The starting design is an antibody Fv modelled against 6-carboxy-5,6,7,8-tetrahydropterin synthase from a Deltaproteobacteria bacterium, on a patch of helices and adjoining loops. All structures and binding outcomes here are computed predictions, not experimental measurements.

Target sequence: MIWLTVRFSFEAAHERPEGPQRCRNLHGHGYKLFVTVGGDGGDPLEPDGVRRIVEAHVLRALHNRNLNEILPDVSLEGVTRWIWGRLRGKIPCLWEIRLFETPDVCIAYRGEGDGGNPTAGLTPPAPTIPSTPQG

Starting design: VH: EVQLQQSGPELVKPGASVKMSCKASGYTDDDLYIHWVKQKPGQGLEWIGFIDVPVGGAKYNEKFKGKATLTSDKSSSTAYMELSSLTSKDSAVYYCARTRRPLSEDSYWGQGTTLTVSS VL: DVLMTQTPLSLPVSLGDQASISCRSSQSLVNSGGDNSLEWYLQKPGQSPKLLIYKASNRESGVPDRFSGSGSGTDFTLKISRVEAEDLGVYYCFQGLRGRATFGGGTKLEIK

Here is the predicted structure of the unmutated complex.
């Protein structure tokens, strides 16, 4: 099975009233988003097709915005689930997204759709290099 | 074209609970945020809260915390509102509405559900 | 929460008159994208509210050009250049900035 991963960056601000004290005021992050599609058994999009869809349906909405104006849950998990919901059904063979709020912390999500806090989706069997996005 | 179909009128006794529904159809994207709005006879519109139907996340007007509970069923594109401990002050028409957002450029309101609480 | 104040509460007019309705918010409605998050709705008797104006000045599709919205920040105005019978009803301003929403108290447009 072959996977394609396309990387995106966006800047956004949020405030988290129920988070740690230092996160309760408006502050910004440079998010890194990795979108992985499985290329086997279908008509997978080319990298430019994935780029067009993510730019049109995610980045246009979030880049340079206050996320509290867009999302009900502005935590890293909330943003990740929202991005998945925007992309599912638009990107053929969507396998996984990874979202970094800082260089050291990410959430990986594969669309389990469960309520509560299920185990995060597993990385695809074929490895990508997820630890430091190329700038 | 977007349509929001609400459940039928309810006649209930004080102290009971009621759950009403709002089913969305005809929309072309996955951004389905549903507001709930109260209107007592001859009065203005009062916002109750909203729910992100695919995700289940909700926000409430403080006045309605403890009175209203918003839930959703993503597979049927349906939003629900439960009102508890009903009194005559809860008698009203309740609307569900989709409003314009950066990601969804439609505005559409349900037909309203009339709730009558009578002793 | 954001307080939305509409004036007047009642606006009697003759058909063909110009009408003007004011909405003032307790906080700026300018969002992070630079748009005014202010909408105007009309509710005709026995009907659900319908959107007229979004982003303070943009007409919704199908809304006659006799309706215009203006203003920014905290002060907004809806104008109807020539009132017709189908324009009668209650007008509401609305804000939904950052998810928490507020309606104005309403302005009843009615025939003298």
């Amino acid at each position: 099975m072959i996977w394609l991963t396309v990387r995106f960056s966006f800047e956004a601000a949020h405030e988290r009233p129920e988070g740690p004290q230092r996160c309760r005021n408006l502050h910004g992050h440079g998010y890194k988003l990795f979108v992985t599609v499985g290329g086997d058994g279908g008509d997978p999009l080319e990298p430019d097709g994935v780029r067009r869809i993510v730019e049109a349906h995610v980045l246009r909405a979030l880049h340079n915005r206050n996320l509290n104006e867009i999302l009900p849950d502005v935590s890293l998990e909330g943003v990740t689930r929202w991005i998945w919901g925007r992309l599912r059904g638009k990107i053929p063979c969507l396998w996984e997204i990874r979202l970094f709020e800082t260089p050291d912390v990410c959430i990986a999500y594969r669309g389990e759709g469960d309520g509560g806090n299920p185990t995060a989706g597993l990385t695809p069997p074929a490895p990508t290099i997820p630890s430091t996005p190329q700038g | 074209e977007v349509q929001l179909q609400q459940s039928g009128p309810e006649l209930v006794k004080p102290g009971a609970s009621v759950k009403m529904s709002c089913k969305a159809s005809g929309y072309t994207d996955d951004d389905l945020y549903i507001h709930w709005v109260k209107q007592k006879p001859g009065q203005g519109l009062e916002w109750i809260g909203f729910i992100d139907v695919p995700v289940g996340g909700a926000k409430y007007n403080e006045k309605f915390k403890g009175k209203a509970t918003l839930t959703s069923d993503k597979s049927s594109s349906t939003a629900y509102m439960e009102l508890s401990s009903l009194t005559s002050k809860d008698s009203a028409v309740y609307y569900c509405a989709r409003t314009r957002r950066p990601l969804s450029e439609d505005s559409y309101w349900g037909q309203g559900t009339t709730l009558t609480v009578s002793s | 929460d954001v307080l939305m104040t509409q004036t007047p509460l009642s606006l009697p007019v003759s058909l063909g008159d110009q009408a003007s309705i004011s909405c003032r918010s307790s906080q700026s409605l300018v969002n992070s994208g630079g748009d005014n998050s202010l909408e105007w709705y009309l509710q005709k008797p026995g009907q659900s509210p319908k959107l007229l104006i979004y982003k303070a000045s943009n007409r919704e599709s199908g809304v006659p050009d006799r309706f215009s919205g203006s203003g920014s920040g905290t002060d907004f105005t809806l104008k109807i250049s020539r009132v017709e019978a189908e324009d009668l009803g209650v007008y509401y301003c609305f804000q939904g900035l950052r998810g928490r929403a507020t309606f104005g108290g309403g302005t009843k447009l009615e025939i003298k």

H: and L: mark the binder's heavy and light chains, each numbered sequentially, and unprefixed residues belong to the target.

At the center, H:Y33 hydrogen-bonds to W82 and the backbone of I70, and joins H:F50 and H:K59 against P72. In CDR-H3, H:R101 also bonds to the I70 backbone, H:P102 rests on I70, and H:L103 touches A61 and W82. At one edge, H:D30 forms a salt bridge with K90, while framework H:K74 sits near the similarly charged R88. At the other, L:S32 hydrogen-bonds to R65, N66 and E69, with L:L97 against E69 and L:R98 against N68 and E69.

The first variant combines H:D30H and L:S32K, which our calculations indicate strongly disfavor complex formation. No reliable pose emerges. Histidine removes the negative charge that paired with K90. Lysine replaces a small hydroxyl, nestled among R65, N66 and E69, with a long positive chain that may neither fit nor sit comfortably beside an arginine. Either swap could be responsible, and the starting design stays.

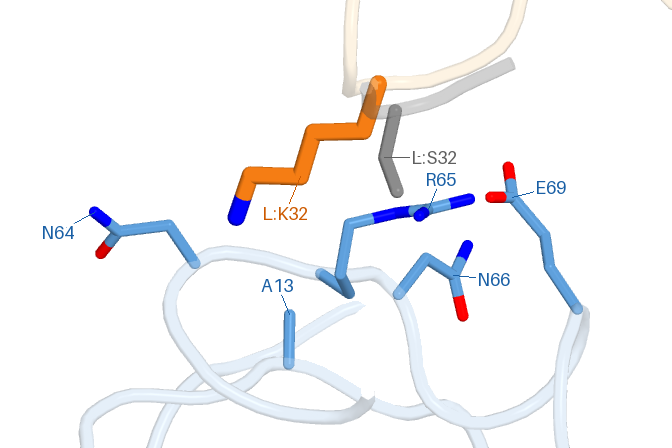
L:S32K, overlaid on the earlier pose near target A13, N64, R65, N66 and E69, with the old side chain gray, the new one orange and the target blue. Throughout, dashed lines are the polar contacts of just the one model drawn; the description keeps to bonds found in a majority of the models.

After H:R101P, L:G33N and L:G96N, the binder is predicted to hold the target much more tightly than the starting design does. L:N33 lies against R65, which glycine only grazed. H:P101 gives up the arginine's hydrogen bond to I70 and finds no lasting partner, and L:96 has none before or after. Elsewhere, H:V55 meets R81, while H:L103 leaves A61 and L:L97 slips off E69. Proline may stiffen CDR-H3, and losing a positive charge may suit this arginine-rich site, but the contributions cannot be separated. All three swaps carry forward.

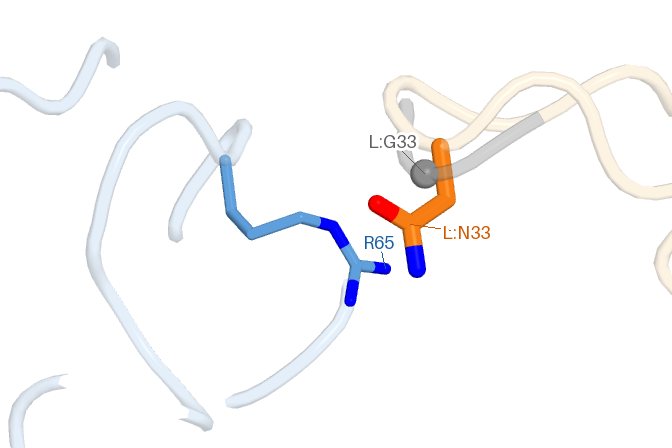
L:G33N beside target R65.

Benchmarked against the best design so far, the variant with H:Y33H and H:F50L ranks far lower for predicted binding. The shorter histidine loses the tyrosine's hydrogen bonds to W82 and the I70 backbone, and leucine scarcely reaches P72, where phenylalanine packed. New contacts from H:D52 to P72 and from H:K65 to E18 do not compensate. Aromatic rings stack well on proline, and shrinking both residues probably hollows out the center of the interface. Both swaps are dropped.

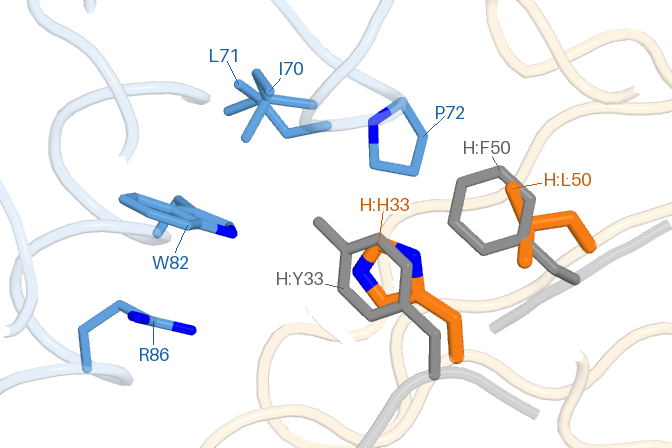
H:Y33H and H:F50L with target I70, L71, P72, W82 and R86.

For H:D31N, H:D52I and H:L103V together, the calculations point to much less favorable complex formation, with no dependable pose. Both aspartates formed salt bridges with R86, and H:L103 leaned on W82. Removing both negative charges at once plausibly leaves R86 without a counter-charge, though the shorter valine may also matter. None is kept.

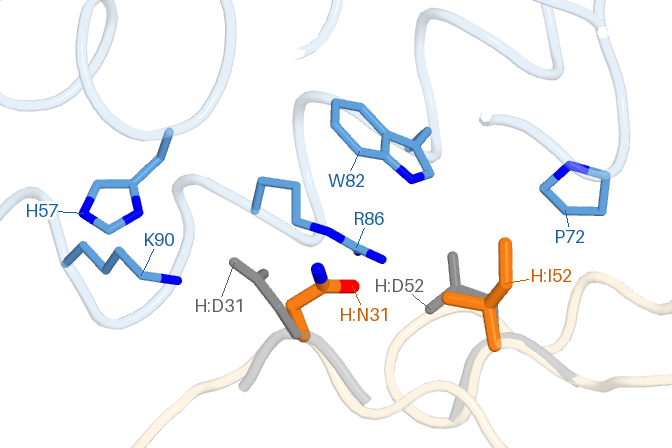
H:D31N and H:D52I, overlaid on the earlier pose, with target H57, P72, W82, R86 and K90.

With H:P54Q, H:P102H and L:N31K, the modelled grip is far looser than that of the best design so far, and the binder's placement becomes uncertain. Previously, the backbone of H:P54 bonded to R88, H:P102 packed against I70, and L:N31 brushed R65 and E69. Replacing the prolines may relax two loops that need their shape, and lysine brings positive charge near R65. The variant is set aside.

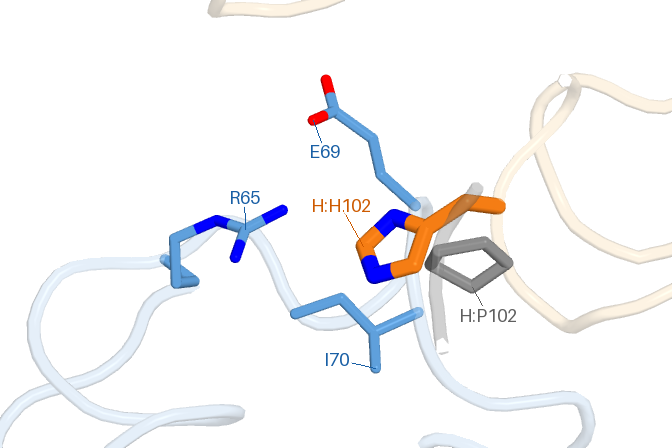
H:P102H near target R65, E69 and I70.

The variant carrying H:D31S and H:G57A ranks above the best design so far in computed binding. Alanine's methyl group settles on P72, which glycine hardly reached, adding a little nonpolar contact. Serine surrenders the salt bridge with R86 and only skims that residue, but neighboring H:D30 now lies against R86 and hydrogen-bonds to the target's H57. The charge at H:31 is therefore dispensable in this setting, perhaps because another aspartate is close by. Both swaps are kept.

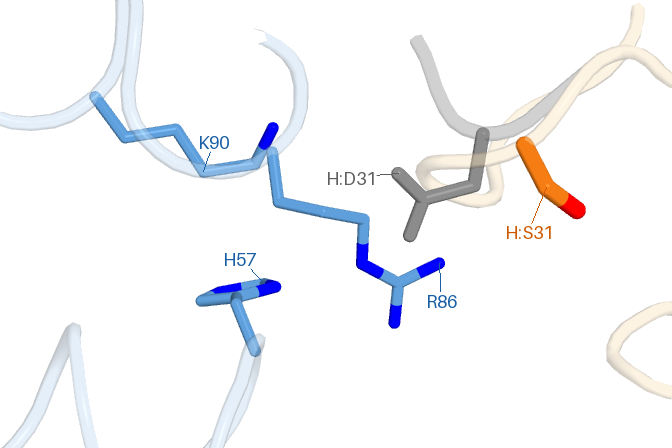
H:D31S with target H57, R86 and K90.

Calculations on H:F50M with H:A57R indicate that the pair strongly disfavors binding. Methionine still touches P72, while arginine trades alanine's contact there for salt bridges with D73 and E77. Meanwhile H:D30 loses its hold on the target's H57 and R86. Exposed salt bridges often gain little over contact with water, and these may not repay the loss of a flat ring and a snug methyl at P72. Neither swap is retained.

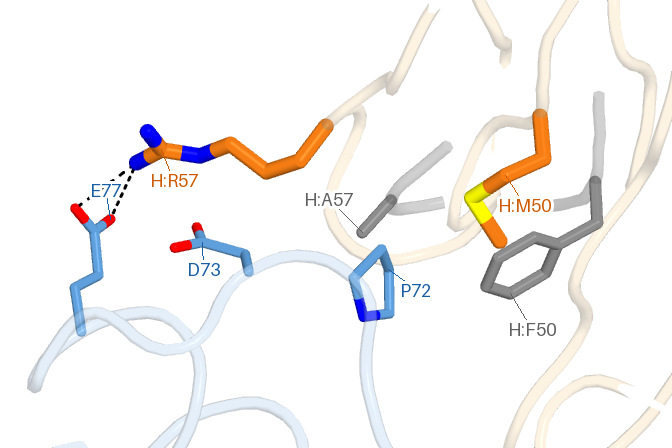
H:A57R and H:F50M with target P72, D73 and E77.

After H:L32F, H:L103S and L:A101G, the binder is expected to hold on more tightly than the best design so far. The swapped positions themselves explain little. H:F32 just reaches R86, where leucine had no steady contact, H:S103 abandons leucine's packing on I70 and W82, and L:101 stays off the target. Around them, H:S31 packs against R86, H:D52 regains a salt bridge with it, and H:P54 meets G85, while H:D30 leaves the target's H57 and R86. The benefit may come from the heavy-chain loops reseating on this helix. All three carry forward.

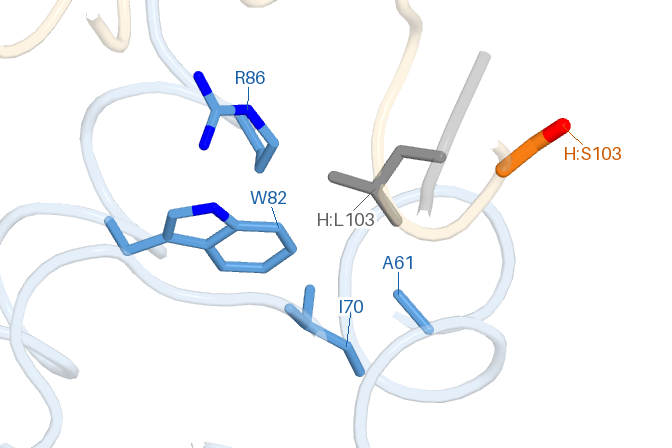
H:L103S with target A61, I70, W82 and R86.

Compared with the best design so far, the variant with H:P54A and L:G99L ranks about equally for predicted binding. Alanine keeps proline's contact with G85. Leucine reaches E69, I70 and L71, where glycine merely brushed N68 and E69, and L:R98 gains contact with N68. The extra packing brings no net advantage, perhaps offset by altered loop flexibility, so neither swap is adopted.

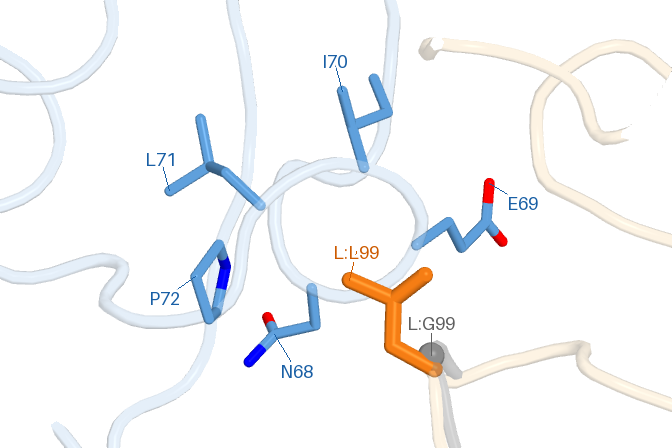
L:G99L with target N68, E69, I70, L71 and P72.

Our calculations indicate that H:D106N with L:N31L disfavors complex formation. H:106 makes no steady target contact as either residue. Leucine presses on E69, which asparagine only grazed, and H:P54 loses G85. A nonpolar side chain is a poor partner for a carboxylate, and the aspartate may support CDR-H3 or the overall charge balance, but the contacts do not settle the cause. Both swaps are discarded.

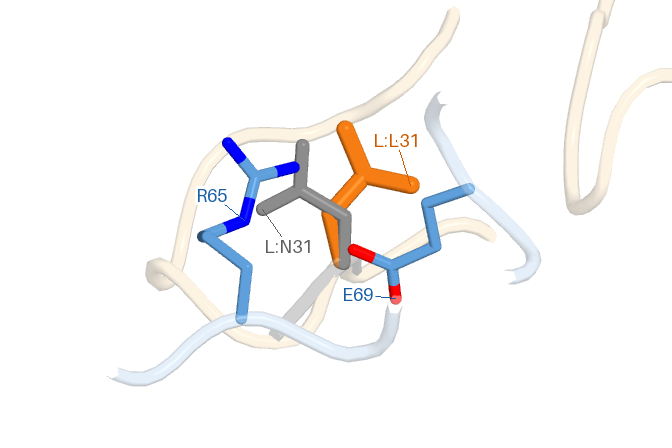
L:N31L beside target R65 and E69.

Once H:D52N, L:L97V and L:R98K are in place, the predicted hold is much looser than in the best design so far. Asparagine loses the salt bridge with R86 and only skims P72 and W82. Lysine fails to keep the salt bridge that L:R98 has formed with E15, and valine, like leucine, hardly meets E69. The pose shifts and H:P54 leaves G85. This is another setback involving loss of the H:52 charge, which suggests it matters, although it never changes alone. The swaps are not kept.

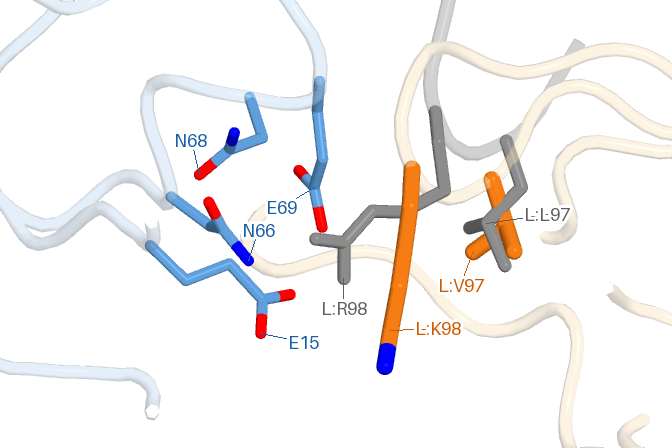
L:R98K and L:L97V with target E15, N66, N68 and E69.

Set against the best design so far, the variant with H:S31R, L:L97N and L:G99H ranks far lower in computed binding and yields no trustworthy pose. H:S31 packed on R86 and hydrogen-bonded to K90, so arginine there would place a bulky positive group between positive neighbors. That repulsion is a plausible cause, since the two light-chain positions made only glancing contacts around E69, though effects on CDR-L3 shape remain possible. The variant is dropped.

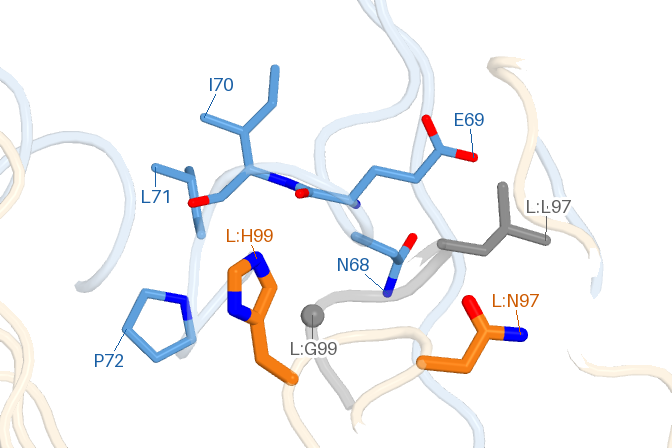
L:G99H and L:L97N with target N68, E69, I70, L71 and P72.

The calculations find L:N33Q with L:L97Y roughly neutral toward complex formation. Glutamine keeps the packing on R65 and adds a hydrogen bond, but L:S32 loses its contacts with R65 and the N66 backbone. Tyrosine gives up leucine's faint touch on E69, while L:N31 closes in on that residue. The longer amide seems to redistribute contacts without strengthening the whole, and the best design so far stands.

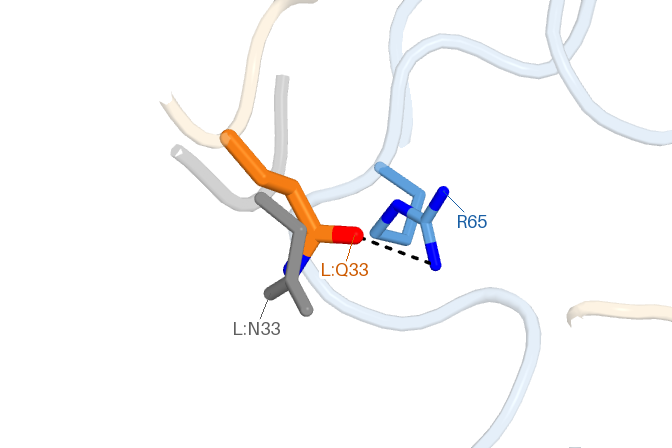
L:N33Q beside target R65.

After H:S31G, L:N31L and L:R98N, the binder is predicted to hold about as tightly as the best design so far. Glycine loses the hydrogen bond to K90 and only brushes G85 and R86. Leucine again packs on E69, and asparagine gives up the E15 salt bridge for light contact with N68 and E69. Unless the swaps offset one another, neither lost interaction is essential. L:N31L also appears tolerable here, which casts some suspicion on H:D106N in the earlier pairing. Nothing is carried forward.

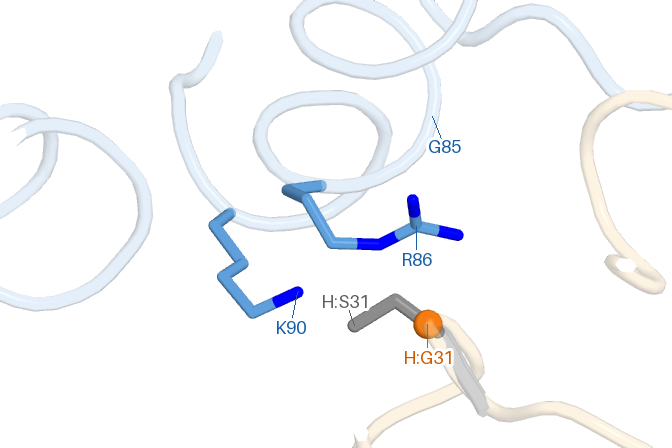
H:S31G with target G85, R86 and K90.

The overall best design carries H:D31S, H:L32F, H:G57A, H:R101P, H:L103S, L:G33N, L:G96N and L:A101G. Its predicted binding is far better than the starting design's, and its interface is modelled with confidence.

Final design: VH: EVQLQQSGPELVKPGASVKMSCKASGYTDDSFYIHWVKQKPGQGLEWIGFIDVPVGAAKYNEKFKGKATLTSDKSSSTAYMELSSLTSKDSAVYYCARTRPPSSEDSYWGQGTTLTVSS VL: DVLMTQTPLSLPVSLGDQASISCRSSQSLVNSNGDNSLEWYLQKPGQSPKLLIYKASNRESGVPDRFSGSGSGTDFTLKISRVEAEDLGVYYCFQNLRGRGTFGGGTKLEIK

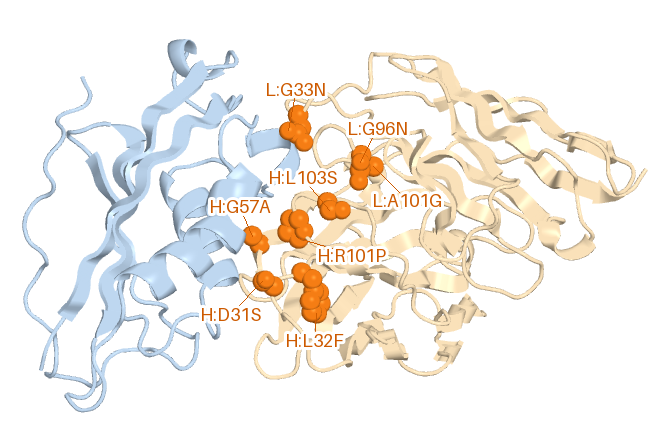
The final complex, with the target pale blue, the binder pale orange and side chains that differ from the start shown as orange spheres.

The predictions favor a binder with a close-fitting center on I70, P72 and W82. That means tyrosine at H:33 for its hydrogen bonds, an aromatic ring at H:50 and a small alanine at H:57 against P72, and prolines at H:101 and H:102, which in the final model cover W82, A61 and I70. Compact residues at H:54 and H:55 sit on G85 and R81.

Along the target's positive rim, the models favor acidic partners: H:D52 for R86, H:D30 for R88 and H:D29 for K90, with a small residue at H:31. On the light-chain side, they favor serine at L:32 for R65, N66 and E69, and an amide at L:33 against R65. A large side chain at H:103 and the L:R98 salt bridge with E15 both appear optional.

Because the swaps come in groups, each preference is an inference. The predictions argue against adding positive charge near R65, R86 or K90, stripping the acids that face the rim, shrinking the central aromatics, or trading close packing on P72 for outlying salt bridges.